# Swapping side chains on a nanobody against spore protein YabP

The surface this nanobody covered on spore protein YabP was mostly strand, with exposed backbone, hydrophobic side chains and several acidic residues, flanked by loops and a helix. All structures and binding changes here came from a computational model judging predicted interfaces, and none was measured.

Target sequence: MAEGTKKDTRHKLTLEDRERMSITGVLDVLSFDEESIIAETEKGMLILRGNNIHVGKLNLDEGEVSIDGAIDSIEYSENGITKTKNSFLNRIFK

Starting nanobody: QVQLQESGGGLVQPGGSLRLSCAASGTIVSLSVMGWYRQAPGKERELVASINPKGETLYAESVEGRFTISRDNVKNTLYLQMNSLKPEDTAMYYCRDKSSGSWGQGTQVTVSS

The predicted pose of the binder on its target:
Amino acid sequence: MAEGTKKDTRHKLTLEDRERMSITGVLDVLSFDEESIIAETEKGMLILRGNNIHVGKLNLDEGEVSIDGAIDSIEYSENGITKTKNSFLNRIFK
Amino acid sequence: QVQLQESGGGLVQPGGSLRLSCAASGTIVSLSVMGWYRQAPGKERELVASINPKGETLYAESVEGRFTISRDNVKNTLYLQMNSLKPEDTAMYYCRDKSSGSWGQGTQVTVSS
Repeated sequence: MAEGTKKDTRHKLTLEDRERMSITGVLDVLSFDEESIIAETEKGMLILRGNNIHVGKLNLDEGEVSIDGAIDSIEYSENGITKTKNSFLNRIFK
Repeated sequence: QVQLQESGGGLVQPGGSLRLSCAASGTIVSLSVMGWYRQAPGKERELVASINPKGETLYAESVEGRFTISRDNVKNTLYLQMNSLKPEDTAMYYCRDKSSGSWGQGTQVTVSS
């Protein structure tokens, strides 16, 4: 019961110096390694690529994730967080 | 077809420990991104810990230092060692093969005096 209490659950991404990222509206982290992170967000699947990437903080109760590392690309999958999710993950994880 | 079966949940006092197990078939745990999730009453299911094929781990901030994810490649089983348990750790805990998207049916952990 959160009446009278407002929590910003919007998806927001802040990137500093291409090496520190703060993300809100994160529902899950589906994959991670030093070169990529795949996260499910309120606005779709988010794909991060780079070098020496790691999750610094993970607080999915608040939908918050911080990421450190050299960020090369930030991509959202197409409009569809659709039933092709498993096919997408298979291509990424190959 | 991937099948995941959790066990090891139960009732435990604050400060206690439990070890959860997830026996897997139809997938190879060491080749998948695996995770433990939990769902407390009135909350969304959240990622607690994950391990990737290289053996790298990721933990929710609320459990880091207290929980340890691991696996046994011979038994094809994923584990979650939970130490220093707190009442806020009370939840249904689920094993997930994130590569296939498959879930187990869950095992209840209740931390209460």

Numbering runs sequentially along each chain and follows no antibody scheme. A script chose the swaps, making each on the running best.

## Trial 1: N52→F

From what the model said, N52→F likely diminished binding severely. In the binder's CDR2, N52 had hydrogen-bonded to the backbone of target F32 while resting against that residue. Phenylalanine is bulkier and its side chain cannot make that bond, which may be why the variant could not be placed reliably.

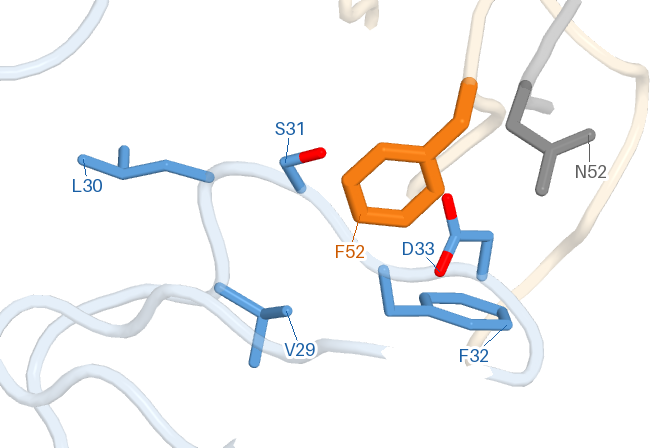
N52→F beside target V29 through D33, with the old side chain gray, the new one orange and target residues blue. Here and below, any dashes link polar atoms that lie close in one sampled model; only those that persist from model to model count as bonds in the text.

## Trial 2: N52→R

Predicted engagement of the target by the N52→R variant waned sharply, and its position was again uncertain. Arginine can donate hydrogen bonds, so polarity alone was evidently not enough. Both replacements suggested that the backbone of target F32 suited a short polar partner.

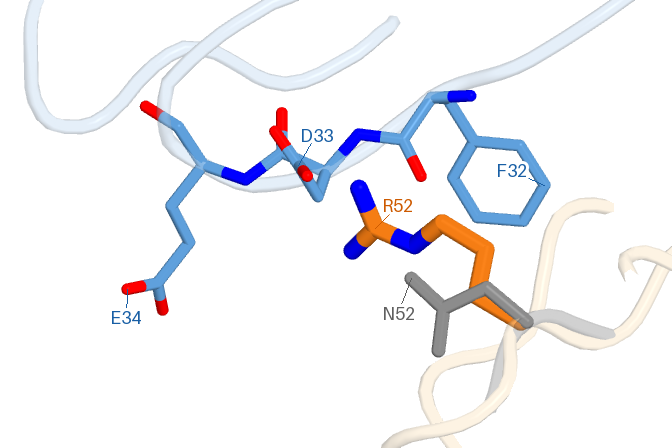
N52→R, laid onto the earlier design's pose, with target F32, D33 and E34.

## Trial 3: S99→H

For modelled binding, S99→H was inconsequential. This CDR3 serine had only grazed target L89, N90 and F93 in the helical region. Histidine kept no lasting contact, but there had been little to lose.

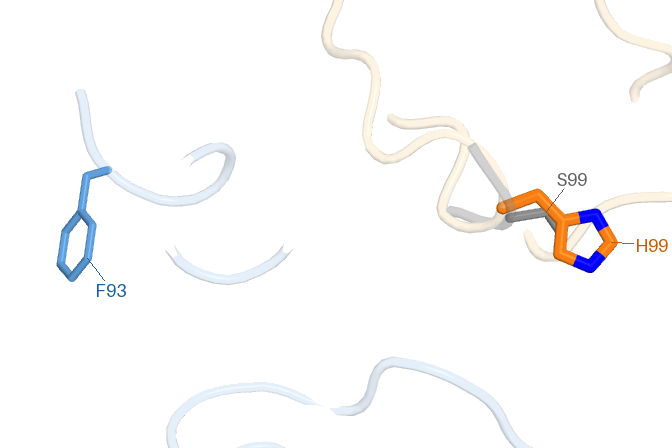
S99→H with target F93.

## Trial 4: E56→Q

The binder bearing E56→Q outperformed the running best in the prediction. CDR2 residue E56 had put a negative charge near target E34, a loop residue. Glutamine, similar in shape but neutral, hydrogen-bonded to E34 instead, and binder K54 gained a salt bridge to it as well. Trading repulsion for attraction probably explained the gain, and Q56 was carried forward.

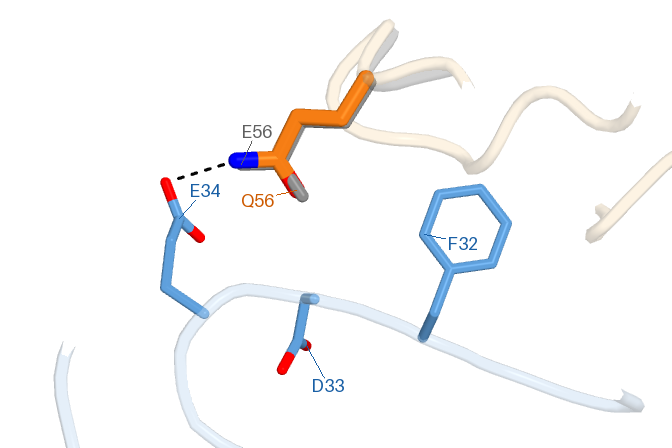
E56→Q with target F32, D33 and E34.

## Trial 5: R96→F

Going by the model, R96→F likely weakened binding. In CDR3, R96 had formed a salt bridge with target D28, though it also lay near the positive target K85. Phenylalanine gave up both and found no stable contact, so the bridge was apparently worth more than the repulsion cost.

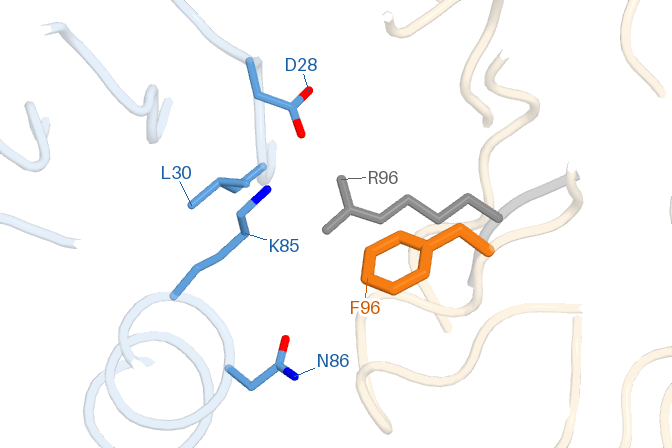
R96→F with target D28, L30, K85 and N86.

## Trial 6: L31→S

Computed engagement by the L31→S variant persisted essentially unchanged. Neither leucine nor serine at this CDR1 position held a contact with the target, which fit the indifference to a smaller, more polar side chain.

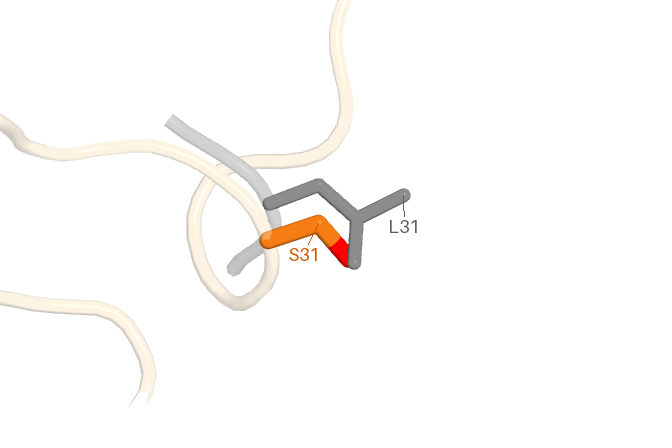
L31→S, with no target residue close enough to draw.

## Trial 7: I51→E

For predicted binding, I51→E made little difference. Both side chains at this CDR2 position merely brushed target F32, presumably too lightly for the new charge to matter.

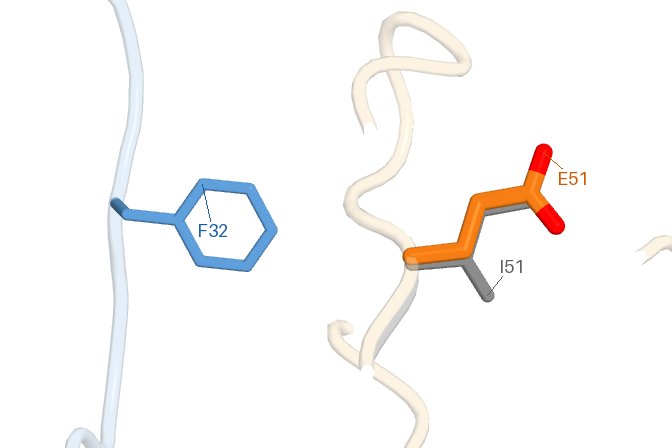
I51→E with target F32.

## Trial 8: S100→Y

The binder bearing S100→Y was predicted to underperform the running best by a wide margin. The CDR3 serine had just skimmed target N86 in the helix, whereas the tyrosine variant made a backbone hydrogen bond to it. The contacts did not explain the loss, a reminder that an added hydrogen bond need not improve a design.

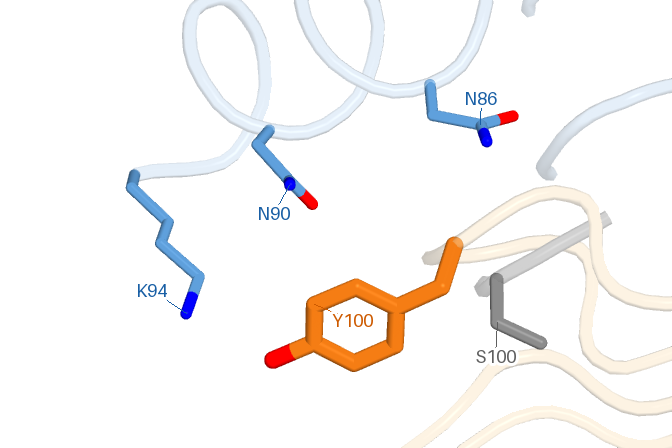
S100→Y with target N86, N90 and K94.

## Trial 9: K98→N

According to the model, K98→N likely enhanced binding. CDR3 residue K98 had hydrogen-bonded to the backbone of target V29 and leaned on target L30. Asparagine bonded to the backbone of L30 instead, and binder V33 gained contact with target S31. The shorter amide may have let the binder settle better against this strand. N98 joined Q56 in the running best.

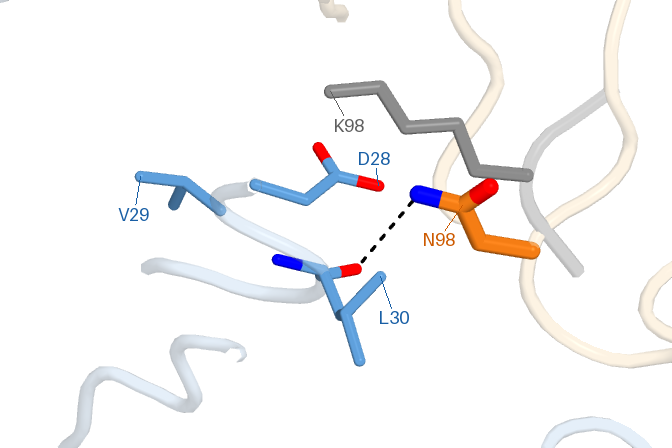
K98→N with target D28, V29 and L30.

## Trial 10: Y59→V

Modelled engagement by the Y59→V variant stayed about level. Either residue at this CDR2 position made only glancing contact with target L58. Elsewhere, binder L47 picked up packing against target L60 while binder S50 lost its packing against target F32, changes that may have offset each other.

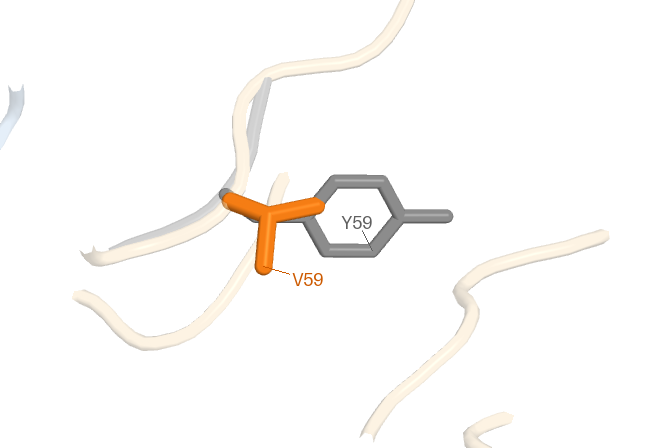
Y59→V, with no target residue near enough to show.

## Trial 11: N98→D

For predicted binding, N98→D was very harmful. N98 had bonded to the backbone of target L30, but the aspartate variant had no dependable placement. Aspartate matches asparagine in size yet cannot donate a hydrogen bond from its side chain, as both asparagine and lysine can. It also brings a negative charge to a strand carrying target D28. Either could have been the problem.

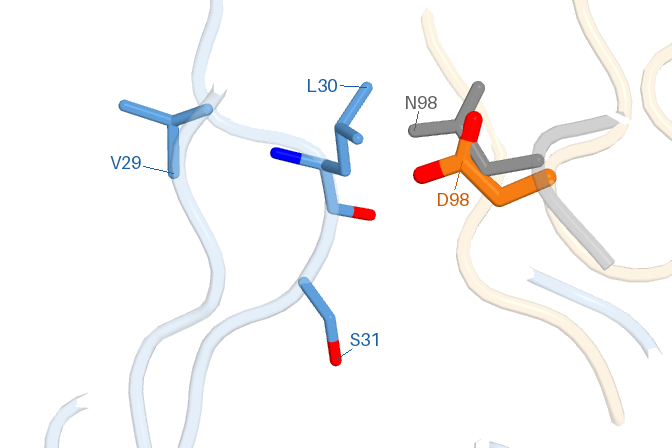
N98→D, laid onto the earlier design's pose, with target V29, L30 and S31.

## Trial 12: S99→D

The binder bearing S99→D performed like the running best in the model. A faint contact with target L89 gave way to an equally faint one with target N86. Unlike its neighbor at 98, this binder position tolerated aspartate, probably because it lay at the fringe of the interface.

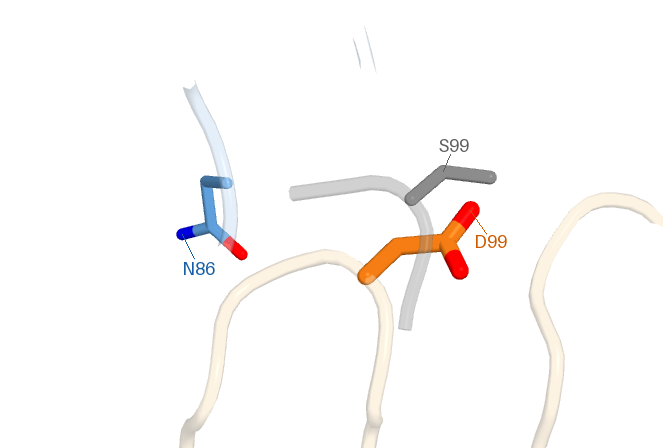
S99→D with target N86.

## Trial 13: S99→F

From what the model said, S99→F likely had no real effect on binding. Where serine had brushed target L89, phenylalanine settled against target F93. Pairing aromatic rings is often favorable, but after three neutral swaps here, this spot beside the helix seemed to contribute little.

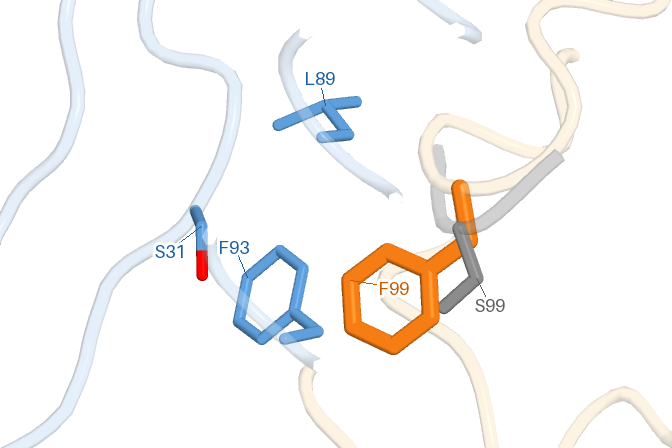
S99→F with target S31, L89 and F93.

## Trial 14: S32→N

Predicted engagement by the S32→N variant held steady. This CDR1 position had no persistent target contact before or after, so the amide apparently found no partner.

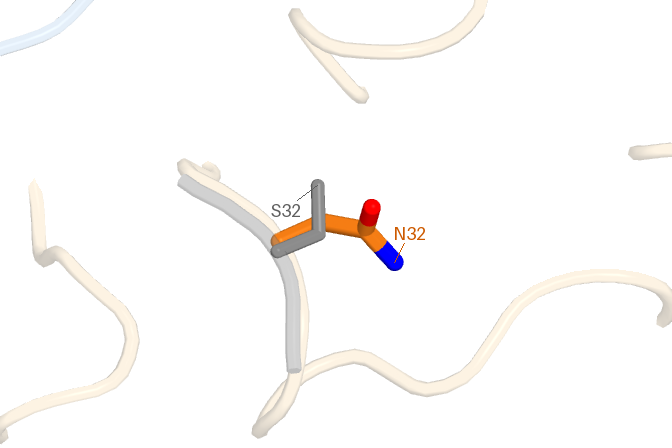
S32→N, with no target residue within drawing range.

## Trial 15: Q56→G

For computed binding, Q56→G was harmful. In the running best, Q56 by then only lightly touched target F32, D33 and E34. Glycine just grazed F32, and the salt bridge between binder K54 and target E34 disappeared. That bridge had also been absent with glutamate at 56, so glutamine may have helped mainly by supporting it.

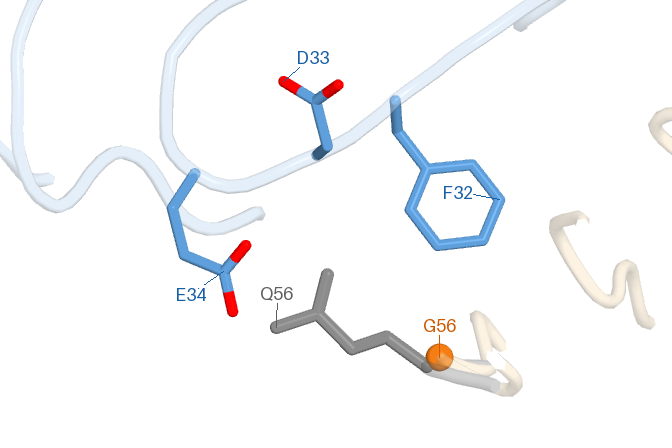
Q56→G with target F32, D33 and E34.

## Trial 16: I51→M

The binder bearing I51→M was predicted to match the running best. Methionine, like isoleucine and glutamate before it, made only marginal contact with target F32. The interface seemed insensitive to the chemistry here.

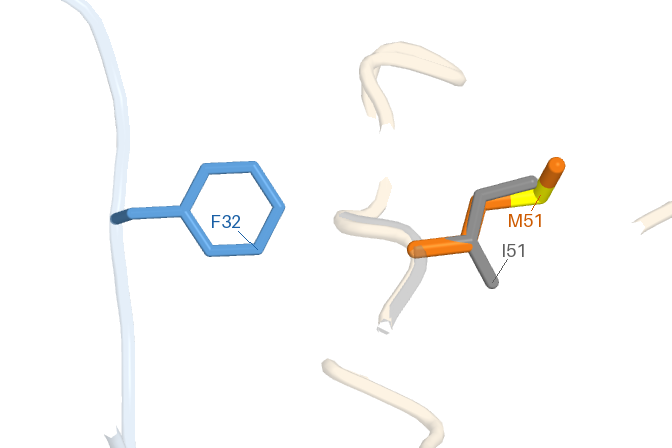
I51→M with target F32.

## Trial 17: S50→G

By the model's account, S50→G likely diminished binding. CDR2 residue S50 had nestled against target F32, which glycine scarcely reached. Even a small side chain appeared useful there, although glycine's extra flexibility could also have contributed.

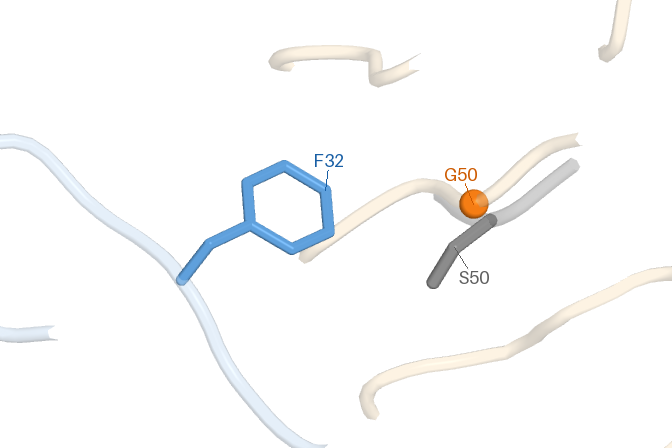
S50→G with target F32.

## Trial 18: L58→Y

Predicted engagement by the L58→Y variant fell steeply. Binder L58, in CDR2, had fitted into a hydrophobic patch formed by target V29, F32, V55 and L58. With tyrosine, the model could not settle on a binding arrangement. A larger, rigid ring tipped with a hydroxyl probably suited that patch poorly.

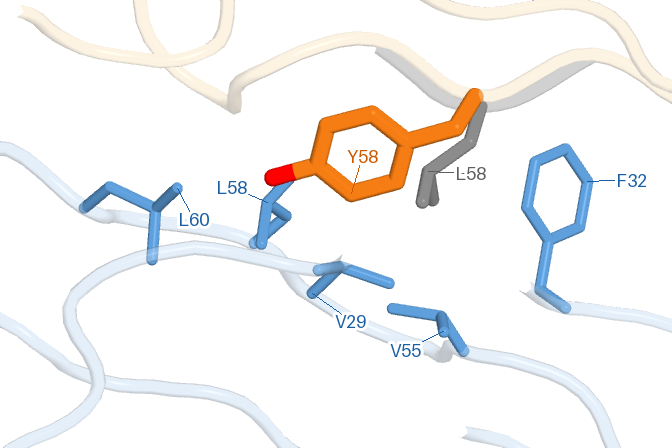
L58→Y, laid onto the earlier design's pose, with target V29, F32, V55, L58 and L60.

## The resulting design

The best design overall carried E56→Q and K98→N. It was predicted to bind far better than the starting nanobody, and its interface was modelled with confidence.

Final sequence: QVQLQESGGGLVQPGGSLRLSCAASGTIVSLSVMGWYRQAPGKERELVASINPKGQTLYAESVEGRFTISRDNVKNTLYLQMNSLKPEDTAMYYCRDNSSGSWGQGTQVTVSS

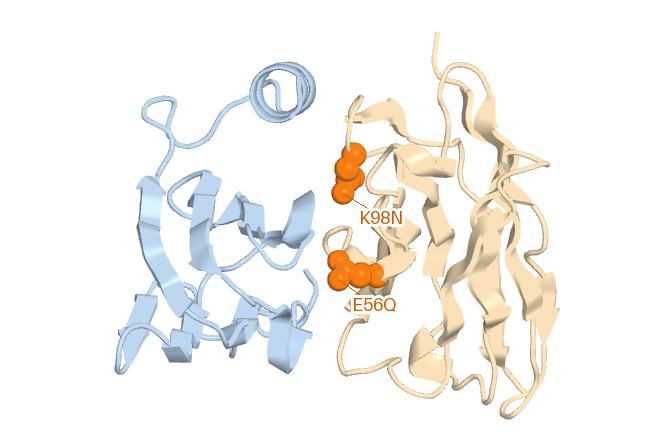
The whole final complex, with the target pale blue, the binder pale orange and side chains that differ from the start as orange spheres.

## What YabP wants from a binder

The predictions favored a close fit around target F32: leucine at binder 58 for the hydrophobic patch, and serine at 50 against F32 itself. Along the exposed strand, they favored short, neutral amides, with binder N52 bonding to the backbone of target F32 and binder N98 to that of target L30.

The target's acidic residues were best met with positive or neutral polar partners. Binder R96 paired with target D28, and binder K54 with target E34, apparently helped by glutamine at 56. Several framework contacts were never tested by a swap: binder Y37 with target D28, binder K43 with target D61, binder L47 with target V29, and binder E61 with target K57 and the backbone of target L58.

On the binder, the predictions argued against acids at 56 or 98, large side chains at 52, tyrosine at 58 or 100, phenylalanine in place of R96, and glycine at 50 or 56. Positions 31, 32, 51, 59 and 99 tolerated the swaps tried but gained nothing. The predicted gains came from relieving a charge clash and pairing a compact amide with the target's backbone.